Designing a nanobody against a Bradyrhizobium DUF6894 protein

How does a binder grip a surface that is both oily and acidic? The target, a DUF6894 domain-containing protein from Bradyrhizobium, presents hydrophobic side chains on its strands and helical face, with aspartates and a glutamate nearby. Burying oily groups is generally favorable, but burying a carboxylate is costly unless something replaces the water it loses.

The target sequence is: MPLYHFDIHHDGGVVIDDDGIDVVDVGAAETLALETLGQAILDDARNRRTGLTKIEVRDDEGRVVASACATVSLERLLLSED

The starting binder, a 125-residue nanobody, is: EVQLVESGGRLVRTGGSLRLSCAASGYTFRLSVSGWFRQAPGKEREVVAAIKLMGDSTWYADSVKGRFTISRDNAKNTVYLQMNSLKPEDTAVYYCARIRLGSRISVDESEYDYWGQGTQVTVSS

In silico complex, binder last:
């Protein structure tokens, strides 16, 4: 089973996945990255956390084979705008 | 909002076994890490074991290696600590903890975002 590494970038830092995760193929790794990203932006919104989240998928040779990213932003408008 | 609830702590005799459970509720990530920590009276809290919730990576403190086993059931969103060959030195409040989002096990408690209330384990002579 192929080994993929999931490095997670969030505003202010990165967590490098040194160990990796055995996943059946690159498509499954991409799906895990996309599902995680969707869950992260929902969690960010619930906690009023804005910014960029990026998940980079690396193969066992260290090559980035996929990158998924999303951002949450909130713009506050003046209360007198009716 | 993530909530972690430990259960299973009780009084056991030296040499006995005990299984702790940590049920998570609220939203949790699959690319995450759970850990078990313990705090004995008058001591600082220390990491005991940790597990990635995806893949097969585990980590154990030297003081428990070979006696304790961390495991997970993702369908139940629950992490377990099987404790065998218990010693009086294992007496502590045991806390489960979780890193919100991350693919790397950490022994640094400051990297854990969510914590349970703790469950008491007492090992008698």
């Amino acid at each position: 089973m192929p080994l993929y590494h999931f490095d997670i970038h969030h505003d202010g830092g990165v967590v490098i996945d040194d160990d990796g995760i055995d996943v059946v193929d690159v498509g499954a790794a991409e799906t895990l990255a996309l599902e995680t990203l969707g869950q992260a932006i929902l969690d960010d919104a619930r906690n009023r956390r804005t910014g960029l989240t990026k998940i980079e998928v690396r193969d066992d040779e260290g090559r980035v084979v996929a990158s998924a990213c999303a951002t949450v932003s909130l713009e506050r408008l003046l209360l007198s705008e009716d | 909002e993530v909530q972690l609830v430990e259960s299973g702590g009780r009084l056991v005799r030296t040499g006995g076994s005990l299984r702790l459970s940590c049920a998570a509720s609220g939203y949790t990530f699959r690319l995450s890490v759970s850990g078990w920590f313990r705090q004995a009276p008058g001591k600082e809290r220390e990491v005991v074991a940790a597990i990635k919730l995806m893949g097969d990576s585990t980590w154990y403190a030297d003081s428990v290696k070979g006696r304790f086993t961390i495991s997970r059931d993702n369908a139940k969103n629950t992490v377990y600590l099987q404790m065998n060959s218990l010693k009086p030195e294992d007496t502590a409040v045991y806390y489960c903890a979780r890193i919100r989002l991350g693919s790397r096990i950490s022994v640094d408690e400051s990297e854990y975002d969510y914590w349970g209330q703790g469950t008491q384990v007492t090992v008698s002579s």

Numbering runs sequentially along each chain, without an antibody scheme. The nanobody meets the site with all three of its binding loops, CDR1, CDR2 and CDR3. Each step makes substitutions in the working design, meaning the best binder so far, and residues belong to the binder unless assigned to the target. All structures and binding effects here are computed, not measured.

1. In CDR1, Phe29 rests against target Gln39, Ala40 and Asp43, while Met54 in CDR2 covers target Ile21 and Leu32. Where does changing phenylalanine 29 to glutamine and methionine 54 to tyrosine land relative to the start? Prediction: Far below it. No reliable bound structure emerges, so the contacts cannot explain the drop, and neither substitution can be singled out. Both are discarded.

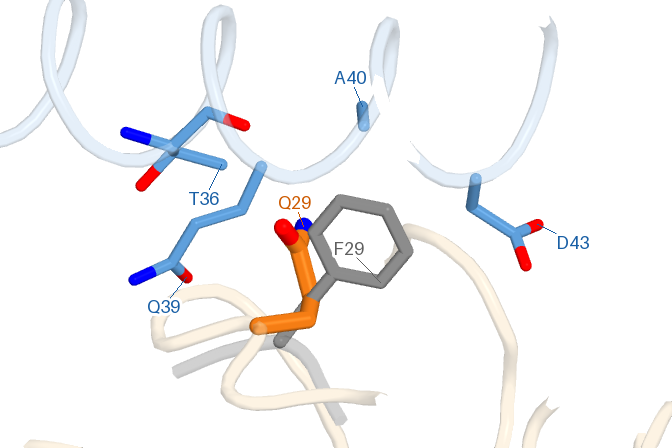
Phenylalanine 29 to glutamine beside target Thr36, Gln39, Ala40 and Asp43, with the old side chain gray, the new one orange and target residues blue. These views use one predicted model apiece and draw its polar contacts as dashes; only those that persist from model to model count as bonds in the text.

2. Lys52 in CDR2 forms a salt bridge with target Asp17 and a hydrogen bond to the backbone of target Gly20. Does changing lysine 52 to tyrosine, along with methionine 54 to leucine, help or hurt? Prediction: It hurts badly. The variant cannot be placed with confidence. Tyrosine lacks the charge for that salt bridge, a plausible cause, although the leucine may contribute.

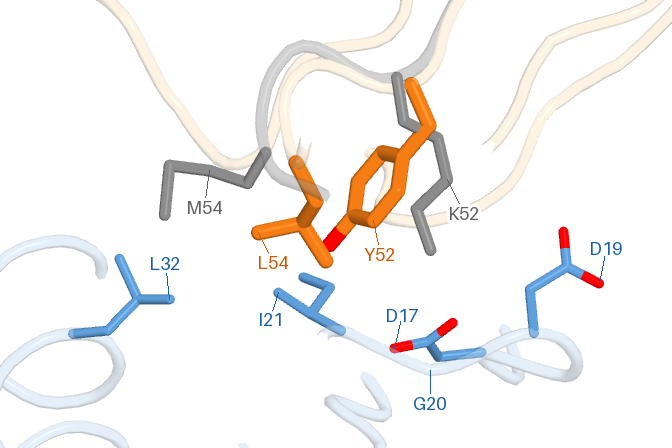
Lysine 52 to tyrosine and methionine 54 to leucine, overlaid on the earlier pose near target Asp17, Gly20, Ile21 and Leu32.

3. Leu31 in CDR1 nestles among target Phe6, Leu32 and Thr36. Does changing leucine 31 to asparagine, together with lysine 52 to tyrosine, make the association less stable? Prediction: Yes, far less stable. The binding geometry is uncertain, but putting a polar amide on an oily patch while removing a salt bridge could weaken both loops' hold. The starting design stays.

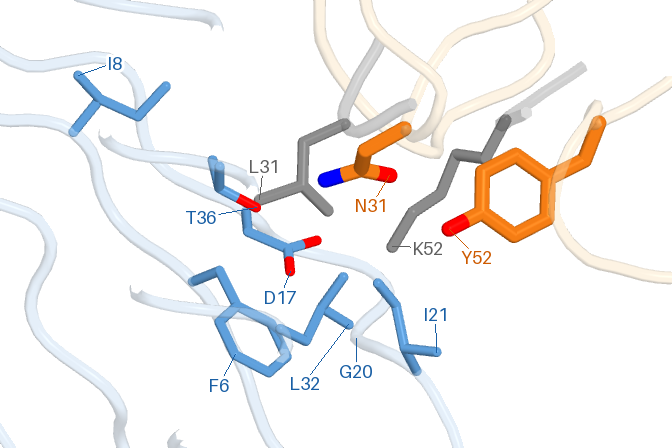
Leucine 31 to asparagine and lysine 52 to tyrosine, with target Phe6, Asp17, Leu32 and Thr36.

4. Arg100 in CDR3 pairs with target Asp43 and Asp44, though it also lies near the positive target Arg49. If leucine 31 to phenylalanine and arginine 100 to aspartate were the only differences, would binding remain the same? Prediction: No, it would fall sharply. There is no dependable structure to inspect. Aspartate may be repelled by the target's acids, and phenylalanine may crowd the space that leucine fills.

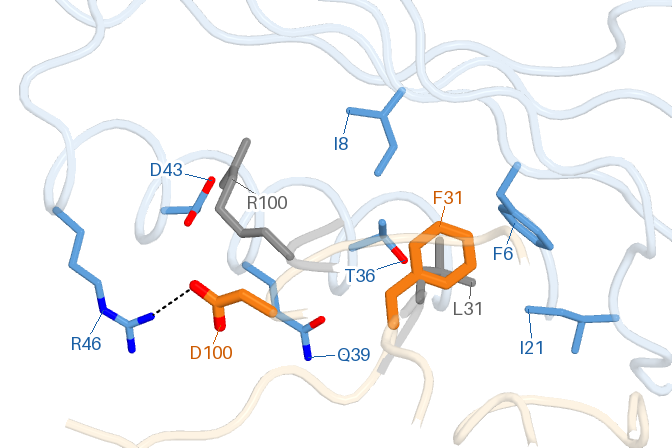
Leucine 31 to phenylalanine and arginine 100 to aspartate, with target Phe6, Ile8, Asp43 and Arg46.

5. Also in CDR3, Leu101 leans on target Ile8, while Arg104 grazes target Val15, Ile16 and Asp18. Where does changing leucine 101 to threonine and arginine 104 to glycine leave the binder? Prediction: Far below the working design. No convincing complex emerges. Less hydrophobic cover, less positive charge and a floppier loop are all possible causes.

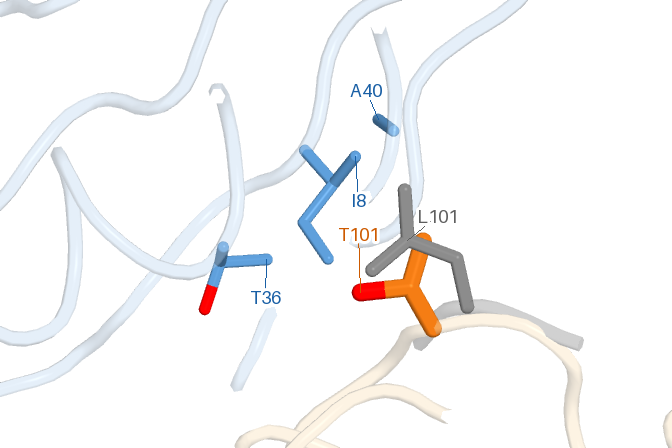
Leucine 101 to threonine near target Ile8, Thr36 and Ala40.

6. Met54 lies across target Ile21 and Leu32. Does changing methionine 54 to glutamate help or hurt? Prediction: It helps. Glu54 still touches target Ile21 but lets go of target Leu32, and Ser103 loses its hydrogen bond to the backbone of target Phe6. These contacts do not explain the gain. Glu54 joins the working design.

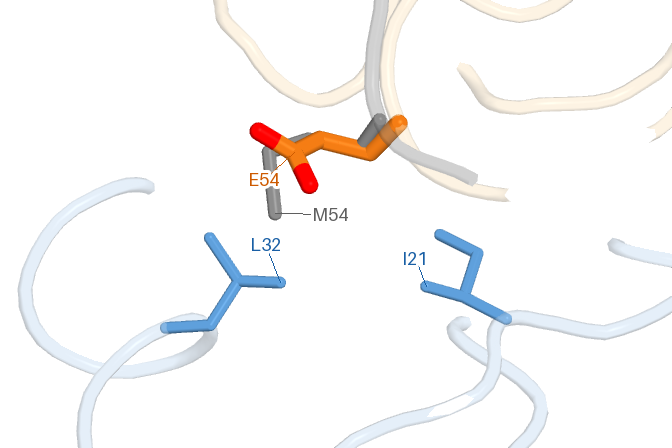
Methionine 54 to glutamate beside target Ile21 and Leu32.

7. Lys52 now touches target Ile21 as well as Asp17 and Gly20, and Leu101 still meets target Ile8. Does changing lysine 52 to glutamate and leucine 101 to threonine destabilize the complex? Prediction: Yes, greatly. The variant has no trustworthy placement. Repulsion from target Asp17 is a reasonable suspect, but so is the smaller, more polar side chain at 101.

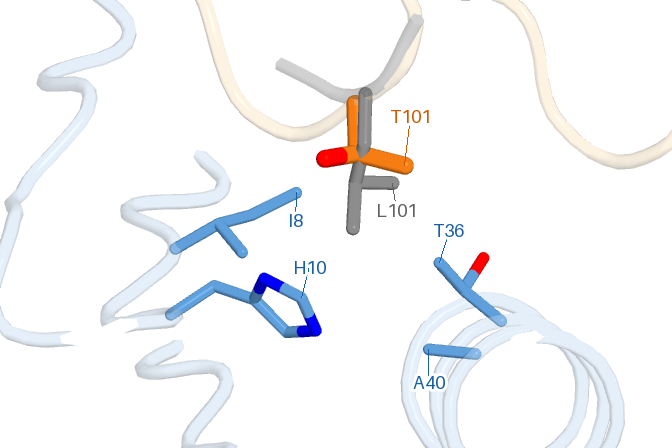
Leucine 101 to threonine, overlaid on the earlier pose near target Ile8, His10, Thr36 and Ala40.

8. Phe29 now contacts target Gln39 and Ala40, while Ile99 in CDR3 has no consistent target partner. If phenylalanine 29 to isoleucine and isoleucine 99 to valine were the only differences, would binding stay the same? Prediction: No, it would increase. Ile29 sits against target Gln39, the backbone of Arg30 gains a hydrogen bond to that same residue, and Arg100 settles against target Arg49. A smaller side chain may let CDR1 seat better, though Val99 could act indirectly. Both substitutions carry forward.

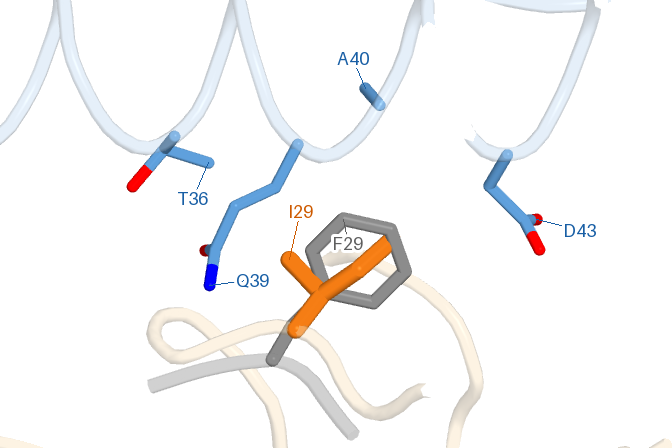
Phenylalanine 29 to isoleucine near target Thr36, Gln39, Ala40 and Asp43.

9. Ile29 rests on target Gln39. Where does an isoleucine 29 to glutamine variant land relative to the working design? Prediction: Below it. Gln29 only brushes target Thr36, Gln39 and Ala40, and the backbone hydrogen bond from Arg30 disappears. A hydrophobic side chain probably holds this loop against the helix better than a flexible, polar one. Ile29 stays.

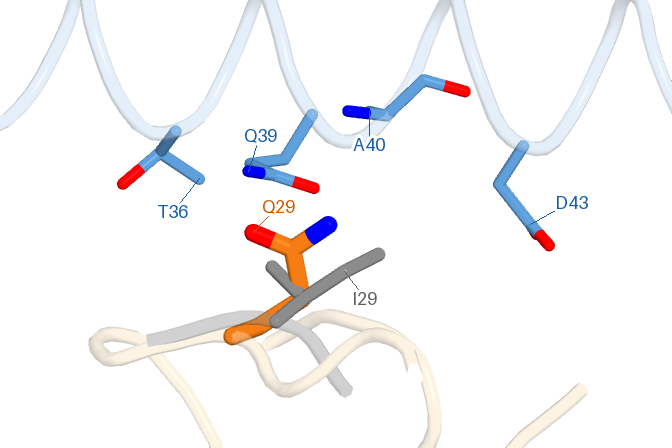
Isoleucine 29 to glutamine near target Thr36, Gln39, Ala40 and Asp43.

10. Gly102 in CDR3 lightly touches target Ile8 and Val15. Does changing glycine 102 to proline, along with isoleucine 29 to glutamate, help or hurt? Prediction: It hurts severely. How this variant would sit is unclear. Glutamate may share glutamine's drawback at 29, with a charge added, while proline may force an unsuitable bend in CDR3.

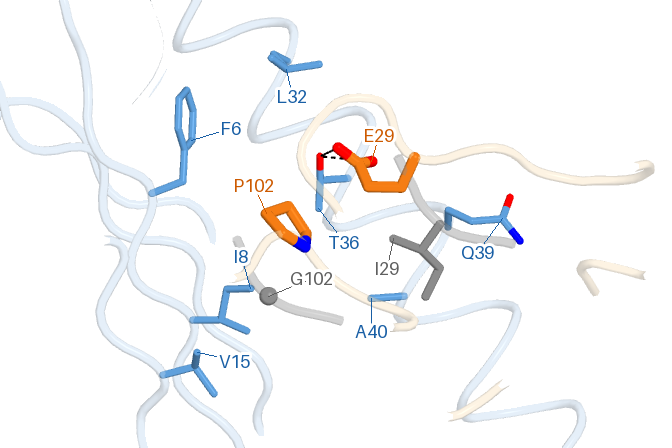
Isoleucine 29 to glutamate and glycine 102 to proline, with target Ile8, Val15, Gln39 and Ala40.

11. Arg30 in CDR1 forms a salt bridge with target Glu35, lies along target Leu32 and bonds through its backbone to target Gln39. Glu54 touches target Ile21. Does changing arginine 30 to leucine and glutamate 54 to histidine make the association less stable? Prediction: Yes, much less stable. Leu30 keeps the backbone bond and meets target Leu32 and Gln39, while His54 covers target Ile21 and Leu32. With packing preserved, the missing salt bridge is a likely cost, though giving up Glu54 may matter too.

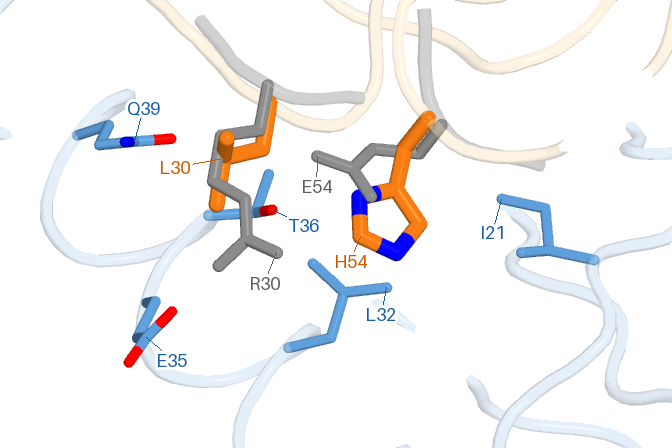
Arginine 30 to leucine and glutamate 54 to histidine, with target Ile21, Leu32, Glu35 and Gln39.

12. Leu31 now reaches target Phe6, Ile8, Leu32 and Thr36. If leucine 31 to isoleucine were the only difference, would binding remain the same? Prediction: No, it would decrease. Ile31 loses target Ile8 but keeps the other partners. These side chains are isomers, so shape is the likely issue: isoleucine branches closer to the backbone and seems to fill this space less well.

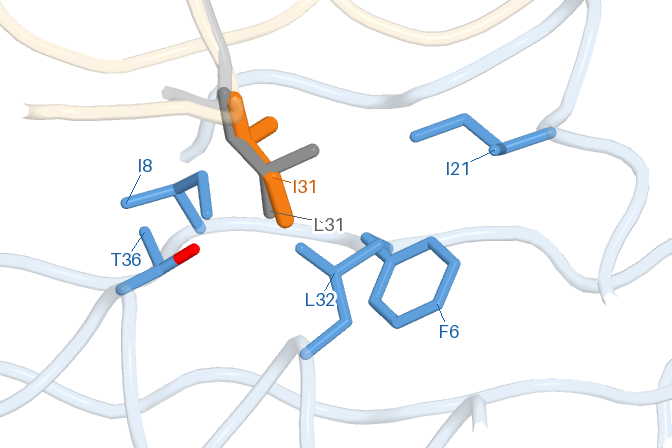
Leucine 31 to isoleucine among target Phe6, Ile8, Ile21, Leu32 and Thr36.

13. Lys52 holds target Asp17 and Gly20, while Leu101 now contacts target Ile8, His10 and Ala40. Where does changing lysine 52 to histidine and leucine 101 to glutamine put the binder? Prediction: Far below the working design. The nanobody docks differently, with His52 finding no steady partner and Gln101 hydrogen bonding to target Asp22. Losing a charged anchor and a hydrophobic one together probably undermines the original arrangement.

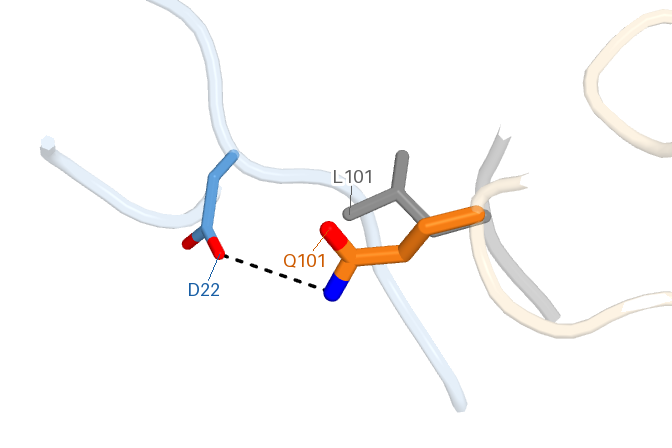
Leucine 101 to glutamine near target Asp22, with the earlier binder overlaid on the variant's pose.

14. Gly102 sits just within reach of target Ile8 and Val15. Does changing glycine 102 to serine help or hurt? Prediction: It helps. Ser102 touches the same residues just as lightly, and the differences appear elsewhere. Ile29 gains target Ala40, Arg30 rests against target Gln39, and the backbone of Leu31 hydrogen bonds to target Thr36, although Lys52 loses its bond to target Gly20. Serine may steady CDR3 and so help CDR1 settle. Ser102 is kept.

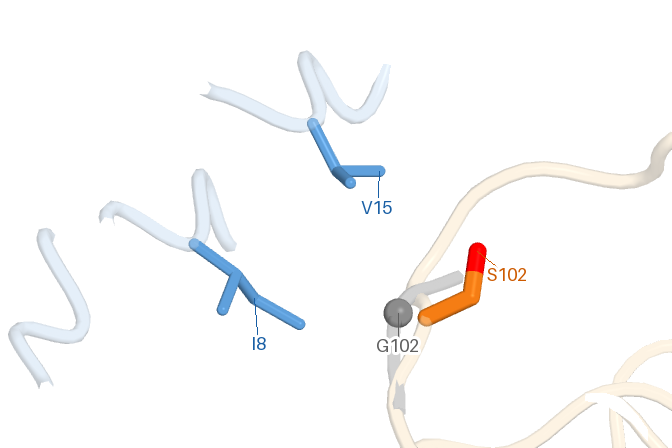
Glycine 102 to serine beside target Ile8 and Val15.

15. Arg100 bridges target Asp43 and Asp44 while lying against target Arg49. Does changing arginine 100 to tyrosine make the association less stable? Prediction: Yes, it becomes less stable. Tyr100 contacts target His10 and Asp43, and hydrogen bonds to the target's Asp43, Asp44 and Ala40 backbone. Leu101 picks up target His10, but Tyr27 and Arg30 lose their hold on target Gln39. Neutral hydrogen bonds apparently cannot repay the lost charge pairing and looser CDR1.

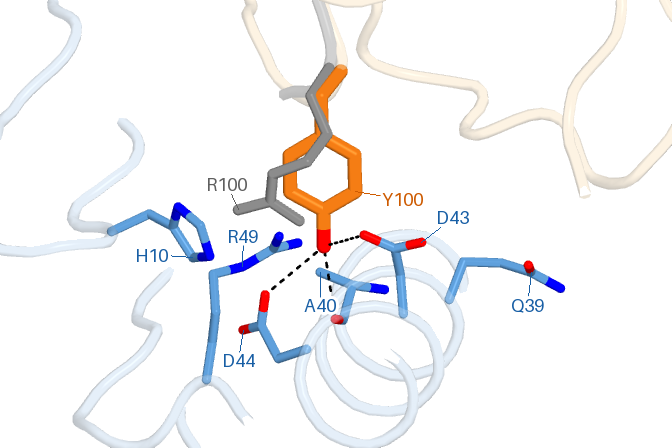
Arginine 100 to tyrosine near target His10, Ala40, Asp43, Asp44 and Arg49.

16. Ser102 skims target Ile8 and Val15. If serine 102 to tryptophan were the only difference, would binding remain the same? Prediction: No, it would drop steeply. Trp102 presses against target Ile8 and Asp17, but Leu31 loses target Ile8 and its backbone bond to target Thr36, and Arg30 no longer rests against target Gln39. The bulky ring seems to make its contacts at CDR1's expense.

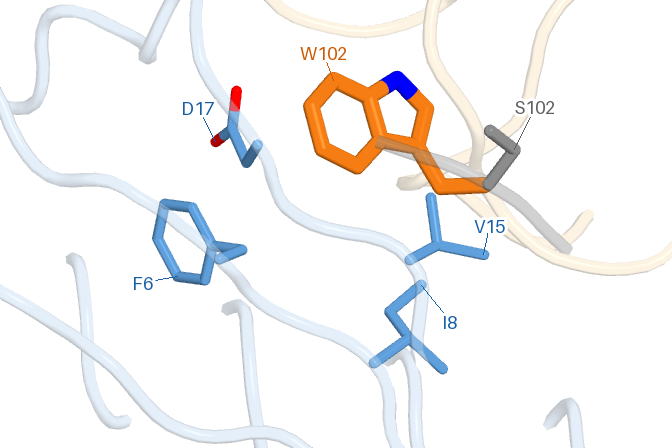
Serine 102 to tryptophan near target Phe6, Ile8, Val15 and Asp17.

The best design is the one from step 14, predicted to bind far better than the start. It combines phenylalanine 29 to isoleucine, methionine 54 to glutamate, isoleucine 99 to valine and glycine 102 to serine.

Its sequence is: EVQLVESGGRLVRTGGSLRLSCAASGYTIRLSVSGWFRQAPGKEREVVAAIKLEGDSTWYADSVKGRFTISRDNAKNTVYLQMNSLKPEDTAVYYCARVRLSSRISVDESEYDYWGQGTQVTVSS

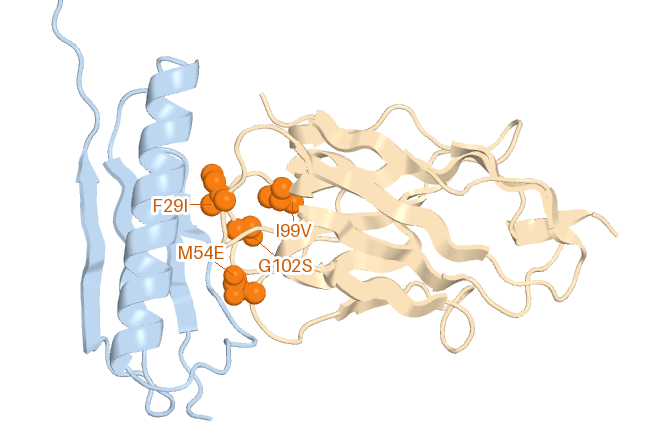
The final complex, with the target pale blue, the binder pale orange and side chains that differ from the start as orange spheres.

So what does this target want? The predictions favor a closely fitted hydrophobic center. Leucine suits position 31, where it reaches target Phe6, Ile8, Leu32 and Thr36, and even isoleucine does less well. Isoleucine at 29 lies against target Gln39 and Ala40, beside backbone hydrogen bonds that tie CDR1 to the helix. Leu101 adds cover over target Ile8.

Around that center, the predictions favor positive side chains facing the target's acids: Arg30 with target Glu35, Lys52 with target Asp17, and Arg100 with target Asp43 and Asp44. Arg104 also pairs with target Asp18 in the final model. Of these positions, only 100 is changed on its own, so the case for the others, as for Leu101, rests on paired substitutions. Positive charge is not a rule everywhere, since glutamate is preferred to methionine at 54.

At 102, the predictions favor a small serine over both glycine and tryptophan. They argue against bulk there, against polar replacements at 29, 31 and 101, and against removing or reversing the charges that meet the target's acids. Above all, a side chain that gains contacts while loosening CDR1 is expected to be a poor trade.